Biochemist: The target is a carboxypeptidase-like regulatory domain-containing protein from Polyangium, possibly just one domain of it: MGKIRAAMVSLALVSIAPRAEAQDASLAGYVREAPSLRAVPAMTVRLLAPPGARQPEMLTLTNVQGQFRFSSLSPGSYMLEVLQGTHVVSREIVEVSGEATKDVIVRRVP

The starting minibinder is: SSELEKFFKILQKEAKRIKTKEEFREQLAEYISDTSISIEDIRKIHESLKKEAKSGSPGYEILLEVLEEIVS

Backbone model:
Amino acid sequence: MGKIRAAMVSLALVSIAPRAEAQDASLAGYVREAPSLRAVPAMTVRLLAPPGARQPEMLTLTNVQGQFRFSSLSPGSYMLEVLQGTHVVSREIVEVSGEATKDVIVRRVP
Amino acid sequence: SSELEKFFKILQKEAKRIKTKEEFREQLAEYISDTSISIEDIRKIHESLKKEAKSGSPGYEILLEVLEEIVS
């Protein structure tokens, strides 16, 4: 995404190149289950931008430590969903600016 | 993108080897847990794989079932 604009190639002598839009925000965390607080691996985690945002809906799975990570995010308010199969077992709003973290406790369904 | 195409090829390889949905979810999680993919791109992969599927391919059916759960 780092295309150089033609005006910048024309070497504006006194201008500092515009800083790239900050899309280096991230959201990471752990998913654990109640009541044991054990890590939950291979859970679906979805990250949904606010209505009208140009950020696409993103998805990942938790690793063996229950960790998930989304990178290259624009700052903003996101909906974080954790799913067991097709059932949403957690849905929370998370504010993302810089390197945000969010740990999630879920109650799995039989 | 070329990352998505690499992911697609990995999925096809794993379809020959994987025997359960849980095993496939674990392998997929190891690959993508620190990389995020748009839901729309996963849907595109799922639709493409459905076009390639032939009946009687158990590993391919497992792959399709997991992708369906993920994008639902």

Structural biologist: Every structure and binding outcome here is computed, not measured.

Biochemist: Suppose p.Ala29Gly/p.Glu30Met/p.Glu69Val is introduced. The binder's Ala29 rests on target Ala42 and Leu61, while Glu30 grazes target Val64, and Glu69 target Gly85 and Thr86. What happens to predicted binding?

Structural biologist: It is predicted to weaken sharply, so the starting design remains the baseline. The mutant has no reliable placement on the target. Glycine removes a packing methyl group and can destabilize a helix, but any of the substitutions could be responsible.

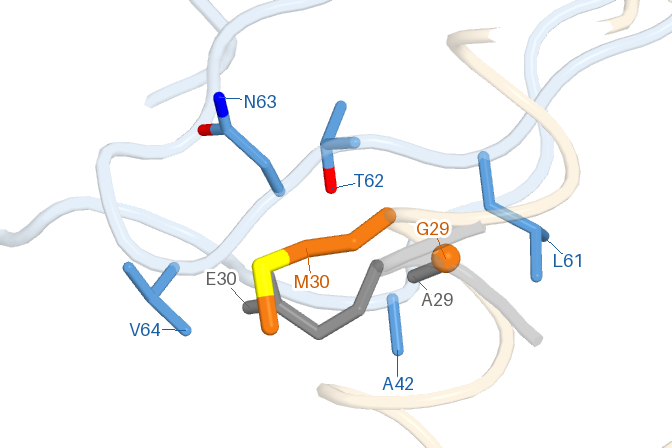
p.Ala29Gly/p.Glu30Met near target Ala42, Leu61 and Val64, with old side chains gray, new ones orange and target residues blue. Here and below, any dashes link polar atoms that lie close in one sampled model; the discussion ignores those that don't recur across predictions.

Biochemist: The binder's Ile70, in helix 4, packs against target Leu59 and Leu61. Is the effect of p.Ile70Leu on computed affinity positive, negative or null?

Structural biologist: Positive, in the prediction, and this becomes the baseline. Leu70 keeps target Leu59 and trades Leu61 for Thr44. Leucine branches farther from the backbone, which may suit both the helix and this patch of the target's strands.

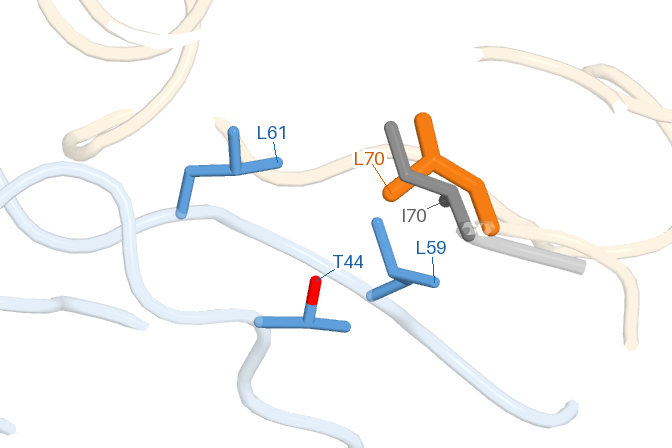
p.Ile70Leu beside target Thr44, Leu59 and Leu61.

Biochemist: How is modelled binding affected by p.Arg25Val/p.Ala29Leu/p.Ile32His? All three helix 2 residues contact target Leu61. Arg25 also hydrogen-bonds to target Thr44 and the Ala42 backbone, and Ile32 meets target Thr60 through packing and a backbone hydrogen bond.

Structural biologist: Very negatively, by prediction, and the baseline stays. No dependable complex emerges. Valine cannot make arginine's side-chain hydrogen bonds, leucine may crowd the interface, and histidine adds polarity to a hydrophobic contact, but their effects cannot be separated.

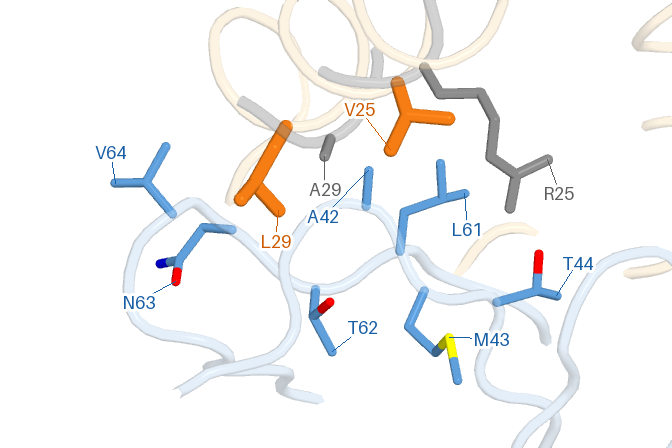
p.Arg25Val/p.Ala29Leu, overlaid on the baseline's pose, near target Ala42, Thr44 and Leu61.

Biochemist: Is p.Arg25Gln/p.Leu70Val predicted to bind less well than the baseline? Both original residues contact target Thr44, with Arg25 also reaching Ala42 and Leu61, and Leu70 reaching Leu59.

Structural biologist: Yes, far less well, the model suggests, so it is dropped. Its position on the target is uncertain. Both side chains get shorter, and either might fall short of its partners.

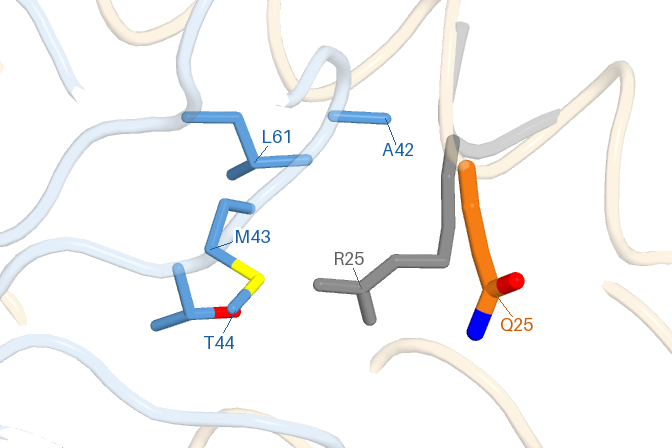
p.Arg25Gln, overlaid on the baseline's pose, near target Ala42, Thr44 and Leu61.

Biochemist: The binder's loop residue Asp34 only brushes target Arg69. Suppose we introduce p.Asp34Gln?

Structural biologist: Binding is expected to weaken, and Asp34 stays. Gln34 finds no lasting partner, the binder's Arg25 stops packing against target Leu61, and its Ser36 leaves target Phe70. Perhaps the longer side chain unsettles the loop.

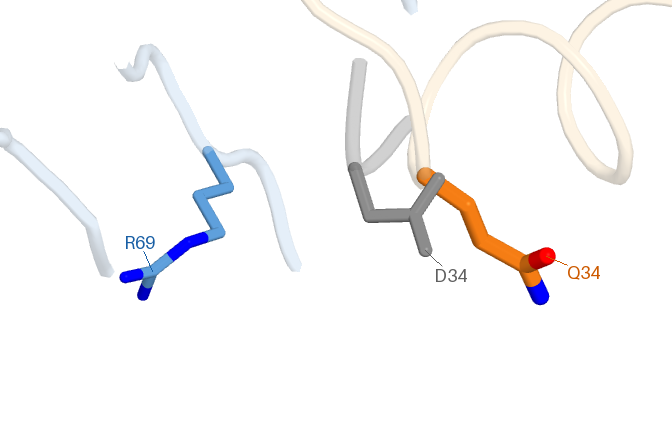
p.Asp34Gln beside target Arg69.

Biochemist: The binder's C-terminal Ser72 lies against target Thr86. Is p.Ser72Tyr positive, negative or null?

Structural biologist: Essentially null for predicted affinity, so it isn't kept. Tyr72 still meets Thr86 and adds a backbone hydrogen bond to target Arg46. That bond needs no aromatic ring, and a chain end may be too mobile to profit from it.

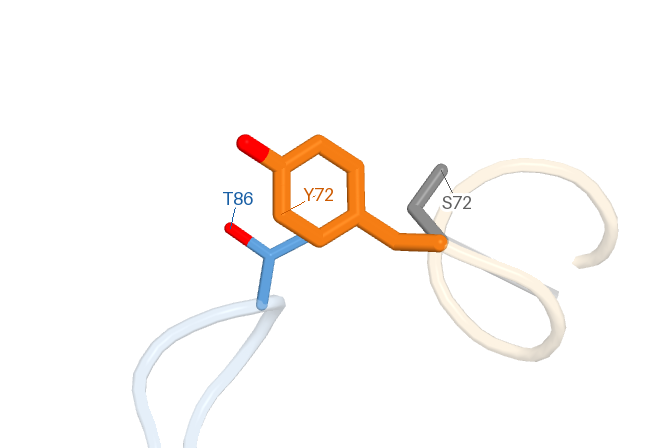
p.Ser72Tyr beside target Thr86.

Biochemist: How does computed binding respond to p.Ile32Leu/p.Ser38Tyr/p.Ser72Asp? Ile32 contacts target Thr60 and Leu61, Ser38 target Pro56, and Ser72 target Thr86.

Structural biologist: It hardly changes in the prediction, and the baseline stands. Leu32 retains only packing against Thr60, and Asp72 skims target Arg46 and Thr86. Tyr38 keeps Pro56 and, along with the binder's Ile39, gains target Met58. The binder's Ser33 loses target Asn63 and its backbone bond with Arg69. Gains and losses may cancel.

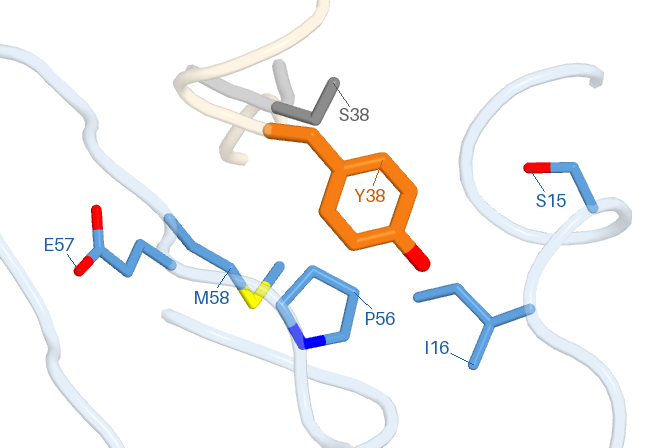
p.Ser38Tyr near target Pro56, Glu57 and Met58, with the baseline binder overlaid on the mutant's pose.

Biochemist: Would p.Ile32Leu alone be expected to bind less well than the baseline, where Ile32 hydrogen-bonds to target Thr60 through its backbone and packs against Thr60 and Leu61?

Structural biologist: No, it is predicted to bind better, and it becomes the baseline. The contacts don't explain why: Leu32 only grazes those residues, the binder's Ser33 again loses target Asn63 and Arg69, and its Ser72 no longer packs against target Thr86. Leucine's greater preference for helices might contribute.

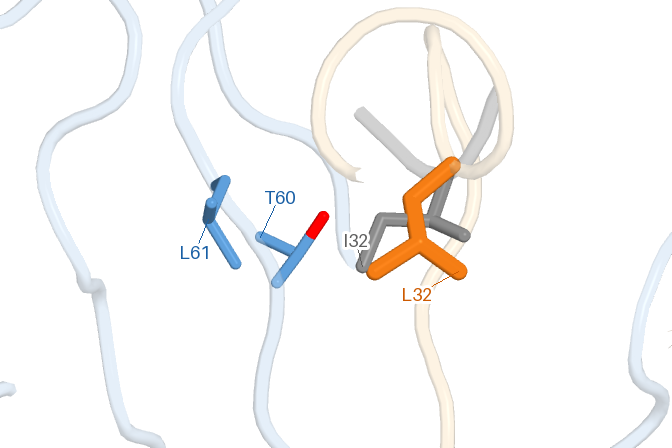
p.Ile32Leu beside target Thr60 and Leu61.

Biochemist: The binder's Ile39, in helix 3, packs against target Arg46, Glu57 and Leu59, and shares a backbone hydrogen bond with Glu57. What happens with p.Ile39Leu?

Structural biologist: Probably little change in modelled binding, so it isn't adopted. Leu39 loses Arg46 but keeps the rest. The bond between backbones may matter more than the side chain's exact shape.

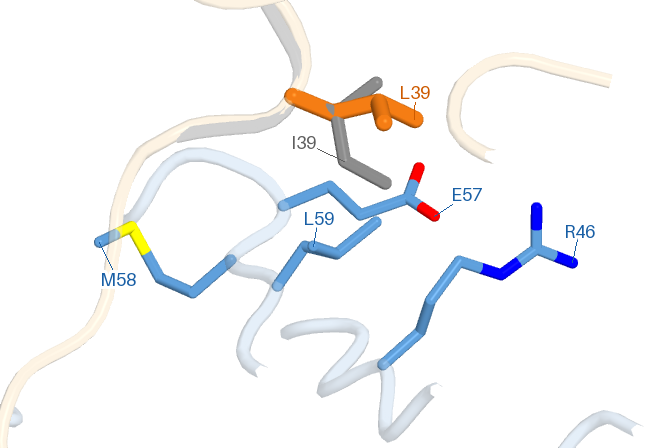
p.Ile39Leu among target Arg46, Glu57 and Leu59.

Biochemist: Is p.Arg25Asn positive, negative or null? The binder's Arg25 still hydrogen-bonds to target Ala42 and Thr44 and lies against Leu61.

Structural biologist: Strongly negative for predicted affinity, and Arg25 stays. The mutant has no trustworthy binding pose. This time the substitution is isolated, and it suggests that polarity is not enough: asparagine, like valine and glutamine, lacks arginine's reach and charged guanidinium group.

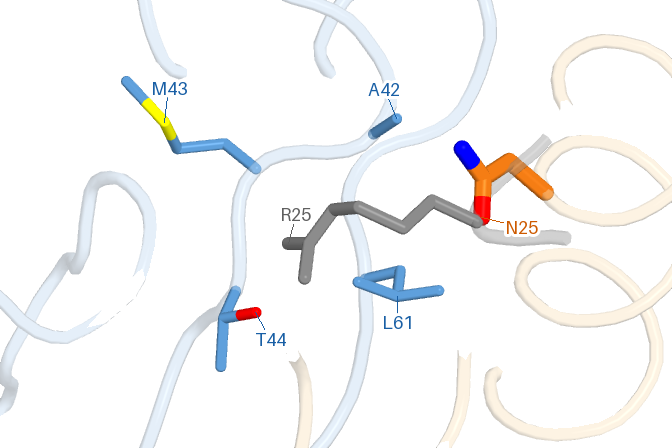
p.Arg25Asn near target Ala42, Thr44 and Leu61.

Biochemist: How is modelled binding affected by p.Glu14Ile/p.Glu26Phe/p.Ile39Leu? Glu14 has no stable target contact, Glu26 grazes target Ala42, and Ile39 contacts target Arg46, Glu57 and Leu59.

Structural biologist: Positively, by prediction, and all three enter the baseline. Ile14 stays clear of the target, Leu39 retains only Glu57, backbone bond included, and Phe26 packs against target Pro41 and Ala42. A ring plausibly suits that nonpolar patch better than a carboxylate. Since p.Ile39Leu alone was neutral, Phe26 is an appealing explanation, though it is never tested separately.

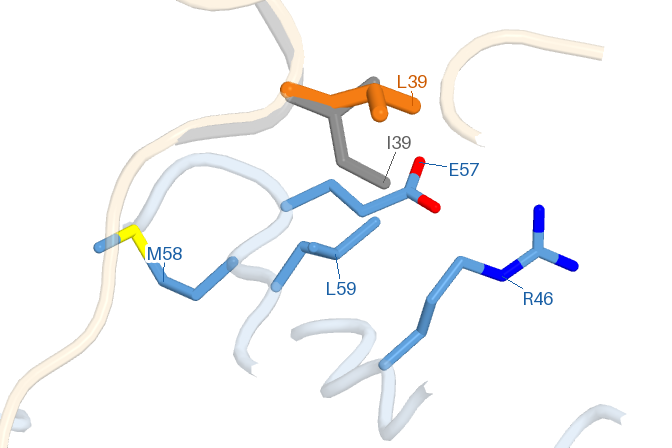
p.Ile39Leu in this triple mutant, near target Arg46, Glu57 and Leu59.

Biochemist: The binder's Glu68 makes no lasting contact with the target. Is p.Glu68Lys predicted to bind less well than the baseline?

Structural biologist: No, it is expected to bind about as well, and it isn't kept. Lys68 has no partner either, which probably makes the charge reversal harmless. The binder's Leu39 regains target Leu59 without evident benefit.

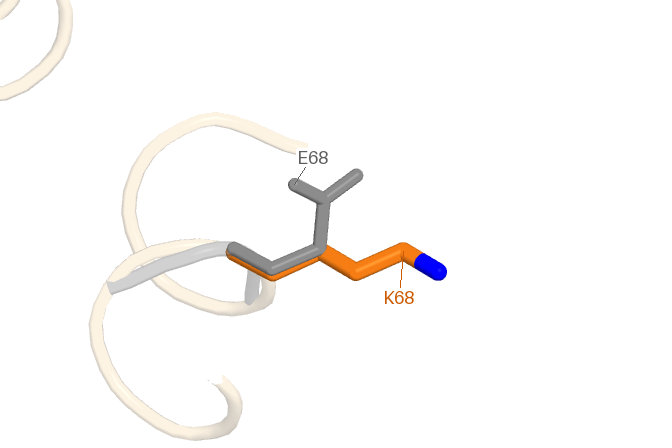
p.Glu68Lys, with no target residue close enough to draw.

Biochemist: Suppose we make p.Leu39Phe, where Leu39 has its packing and backbone bond with target Glu57. What happens?

Structural biologist: Predicted binding stays much the same, as does the baseline. Phe39 keeps both interactions and adds target Arg46, Met58 and Leu59, and the binder's Ile37 packs against Leu59 too. However, its Ser38 loses target Pro56 and its Ile42 loses Leu59. The extra bulk seems merely to redistribute the packing.

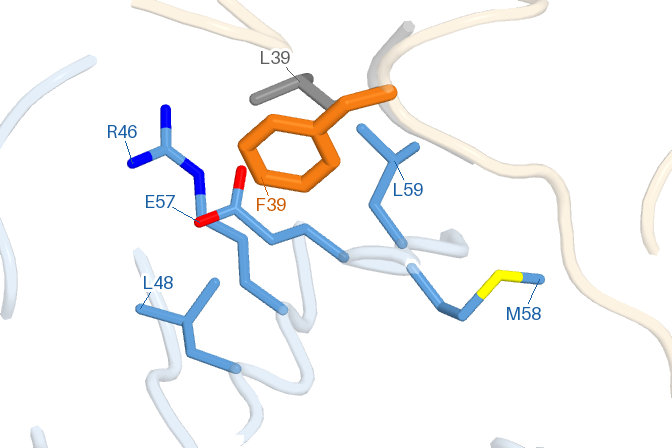
p.Leu39Phe among target Arg46, Glu57, Met58 and Leu59.

Biochemist: Is p.Ala29Ile/p.Ser38Met positive, negative or null? Ala29 sits on target Ala42 and Leu61, and Ser38 on target Pro56 and Met58.

Structural biologist: Negative, according to the model, so neither is kept. Met38 has the same partners as serine. Ile29 keeps Ala42 but trades Leu61 for target Asn63, while the binder's Leu32 picks up Leu61. Isoleucine may be too bulky there, although Met38 could also be at fault.

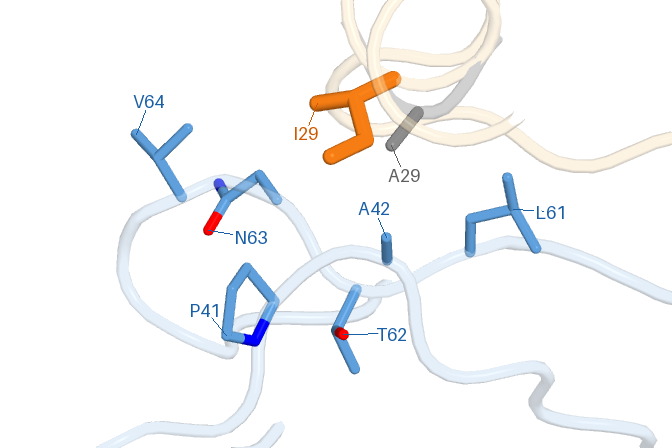
p.Ala29Ile near target Ala42, Leu61 and Asn63.

Biochemist: How does p.Leu28Ala/p.Glu69Asp affect computed binding? Leu28 packs against target Leu61, and Glu69 against target Thr86.

Structural biologist: Predicted binding falls steeply, and the baseline holds. Both shortened residues now only skim their partners, and the binder shifts. Its Leu32 gains target Thr60 and Leu61, and its Ser33 gains Asn63, but its Arg25 loses packing against Leu61 and its Ser72 loses a backbone bond to target Arg46. Thinner hydrophobic cover over Leu61 is a plausible cause, though neither substitution is isolated.

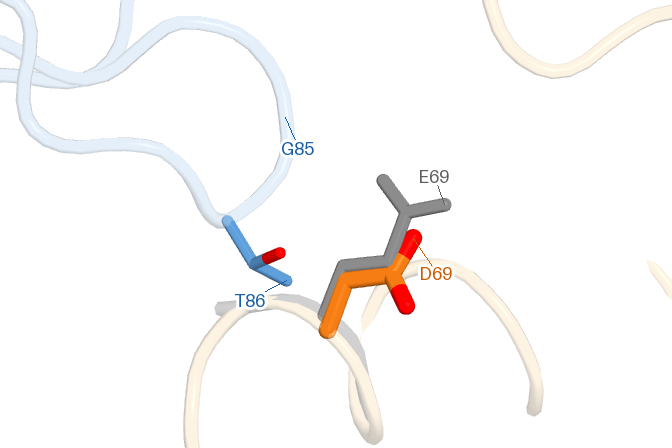
p.Glu69Asp beside target Gly85 and Thr86.

Biochemist: Would p.Asp34Asn/p.Ser38Pro be expected to bind less well than the baseline? Asp34 now packs against target Arg69, and Ser38 against target Pro56 and Met58.

Structural biologist: No, it is predicted to bind better, and both are kept. Asn34 stays on Arg69, Pro38 retains Met58, and the binder's Ser33 gains a hydrogen bond to target Asn63. Asparagine, unlike glutamine, preserves aspartate's length, and proline may stiffen the loop, but the credit cannot be assigned.

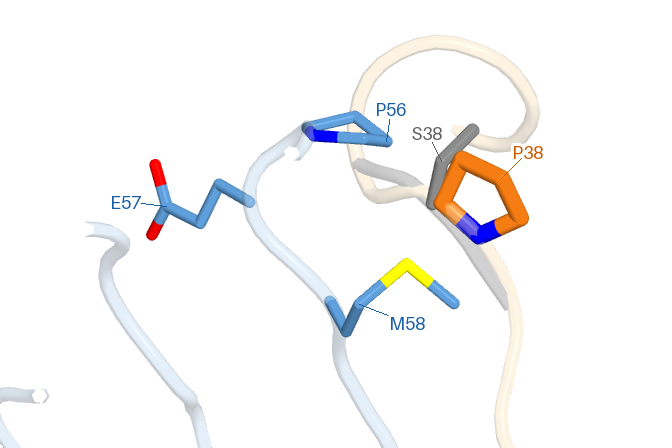
p.Asp34Asn/p.Ser38Pro, shown at position 38, near target Pro56, Glu57 and Met58.

Biochemist: Which design is best overall?

Structural biologist: That one, carrying p.Glu14Ile/p.Glu26Phe/p.Ile32Leu/p.Asp34Asn/p.Ser38Pro/p.Ile39Leu/p.Ile70Leu. It is predicted to bind far better than the starting design, with a confidently modelled interface: SSELEKFFKILQKIAKRIKTKEEFRFQLAEYLSNTSIPLEDIRKIHESLKKEAKSGSPGYEILLEVLEELVS

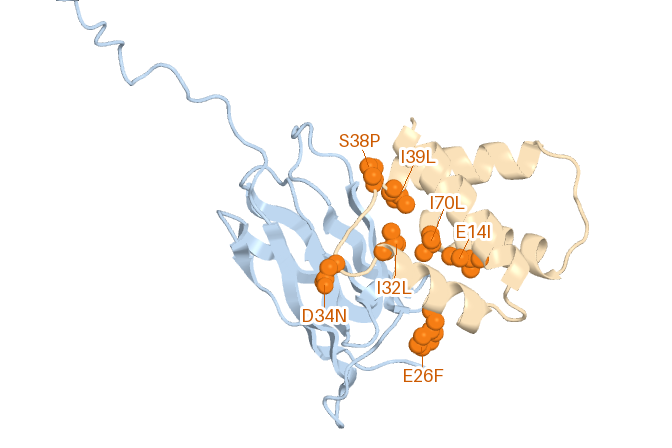
The final complex, with the target pale blue, the binder pale orange and side chains that differ from the start as orange spheres.

Biochemist: So what does this target want from a binder?

Structural biologist: The predictions favor arginine at binder position 25, hydrogen-bonding to target Ala42 and Thr44, and nonpolar cover for target Leu59 and Leu61, supplied by the binder's Leu28, Ala29, Ile42 and Leu70. Leucine is preferred to isoleucine at 32 and 70. Binder residues 37 and 39 pair through their backbones with target Leu59 and Glu57, and 39 accepts isoleucine, leucine or phenylalanine.

With less certainty, they favor an aromatic ring at 26 over target Pro41 and Ala42, a short polar residue at 34 beside target Arg69, and proline at 38 against target Met58. Binder positions 68 and 72 appear tolerant.

They argue against shortening Arg25 or putting glutamine at 34 and, from combined mutants only, against resizing Ala29 or trimming Leu28, Glu69 or Leu70. Extra contacts alone do not reliably improve predicted binding.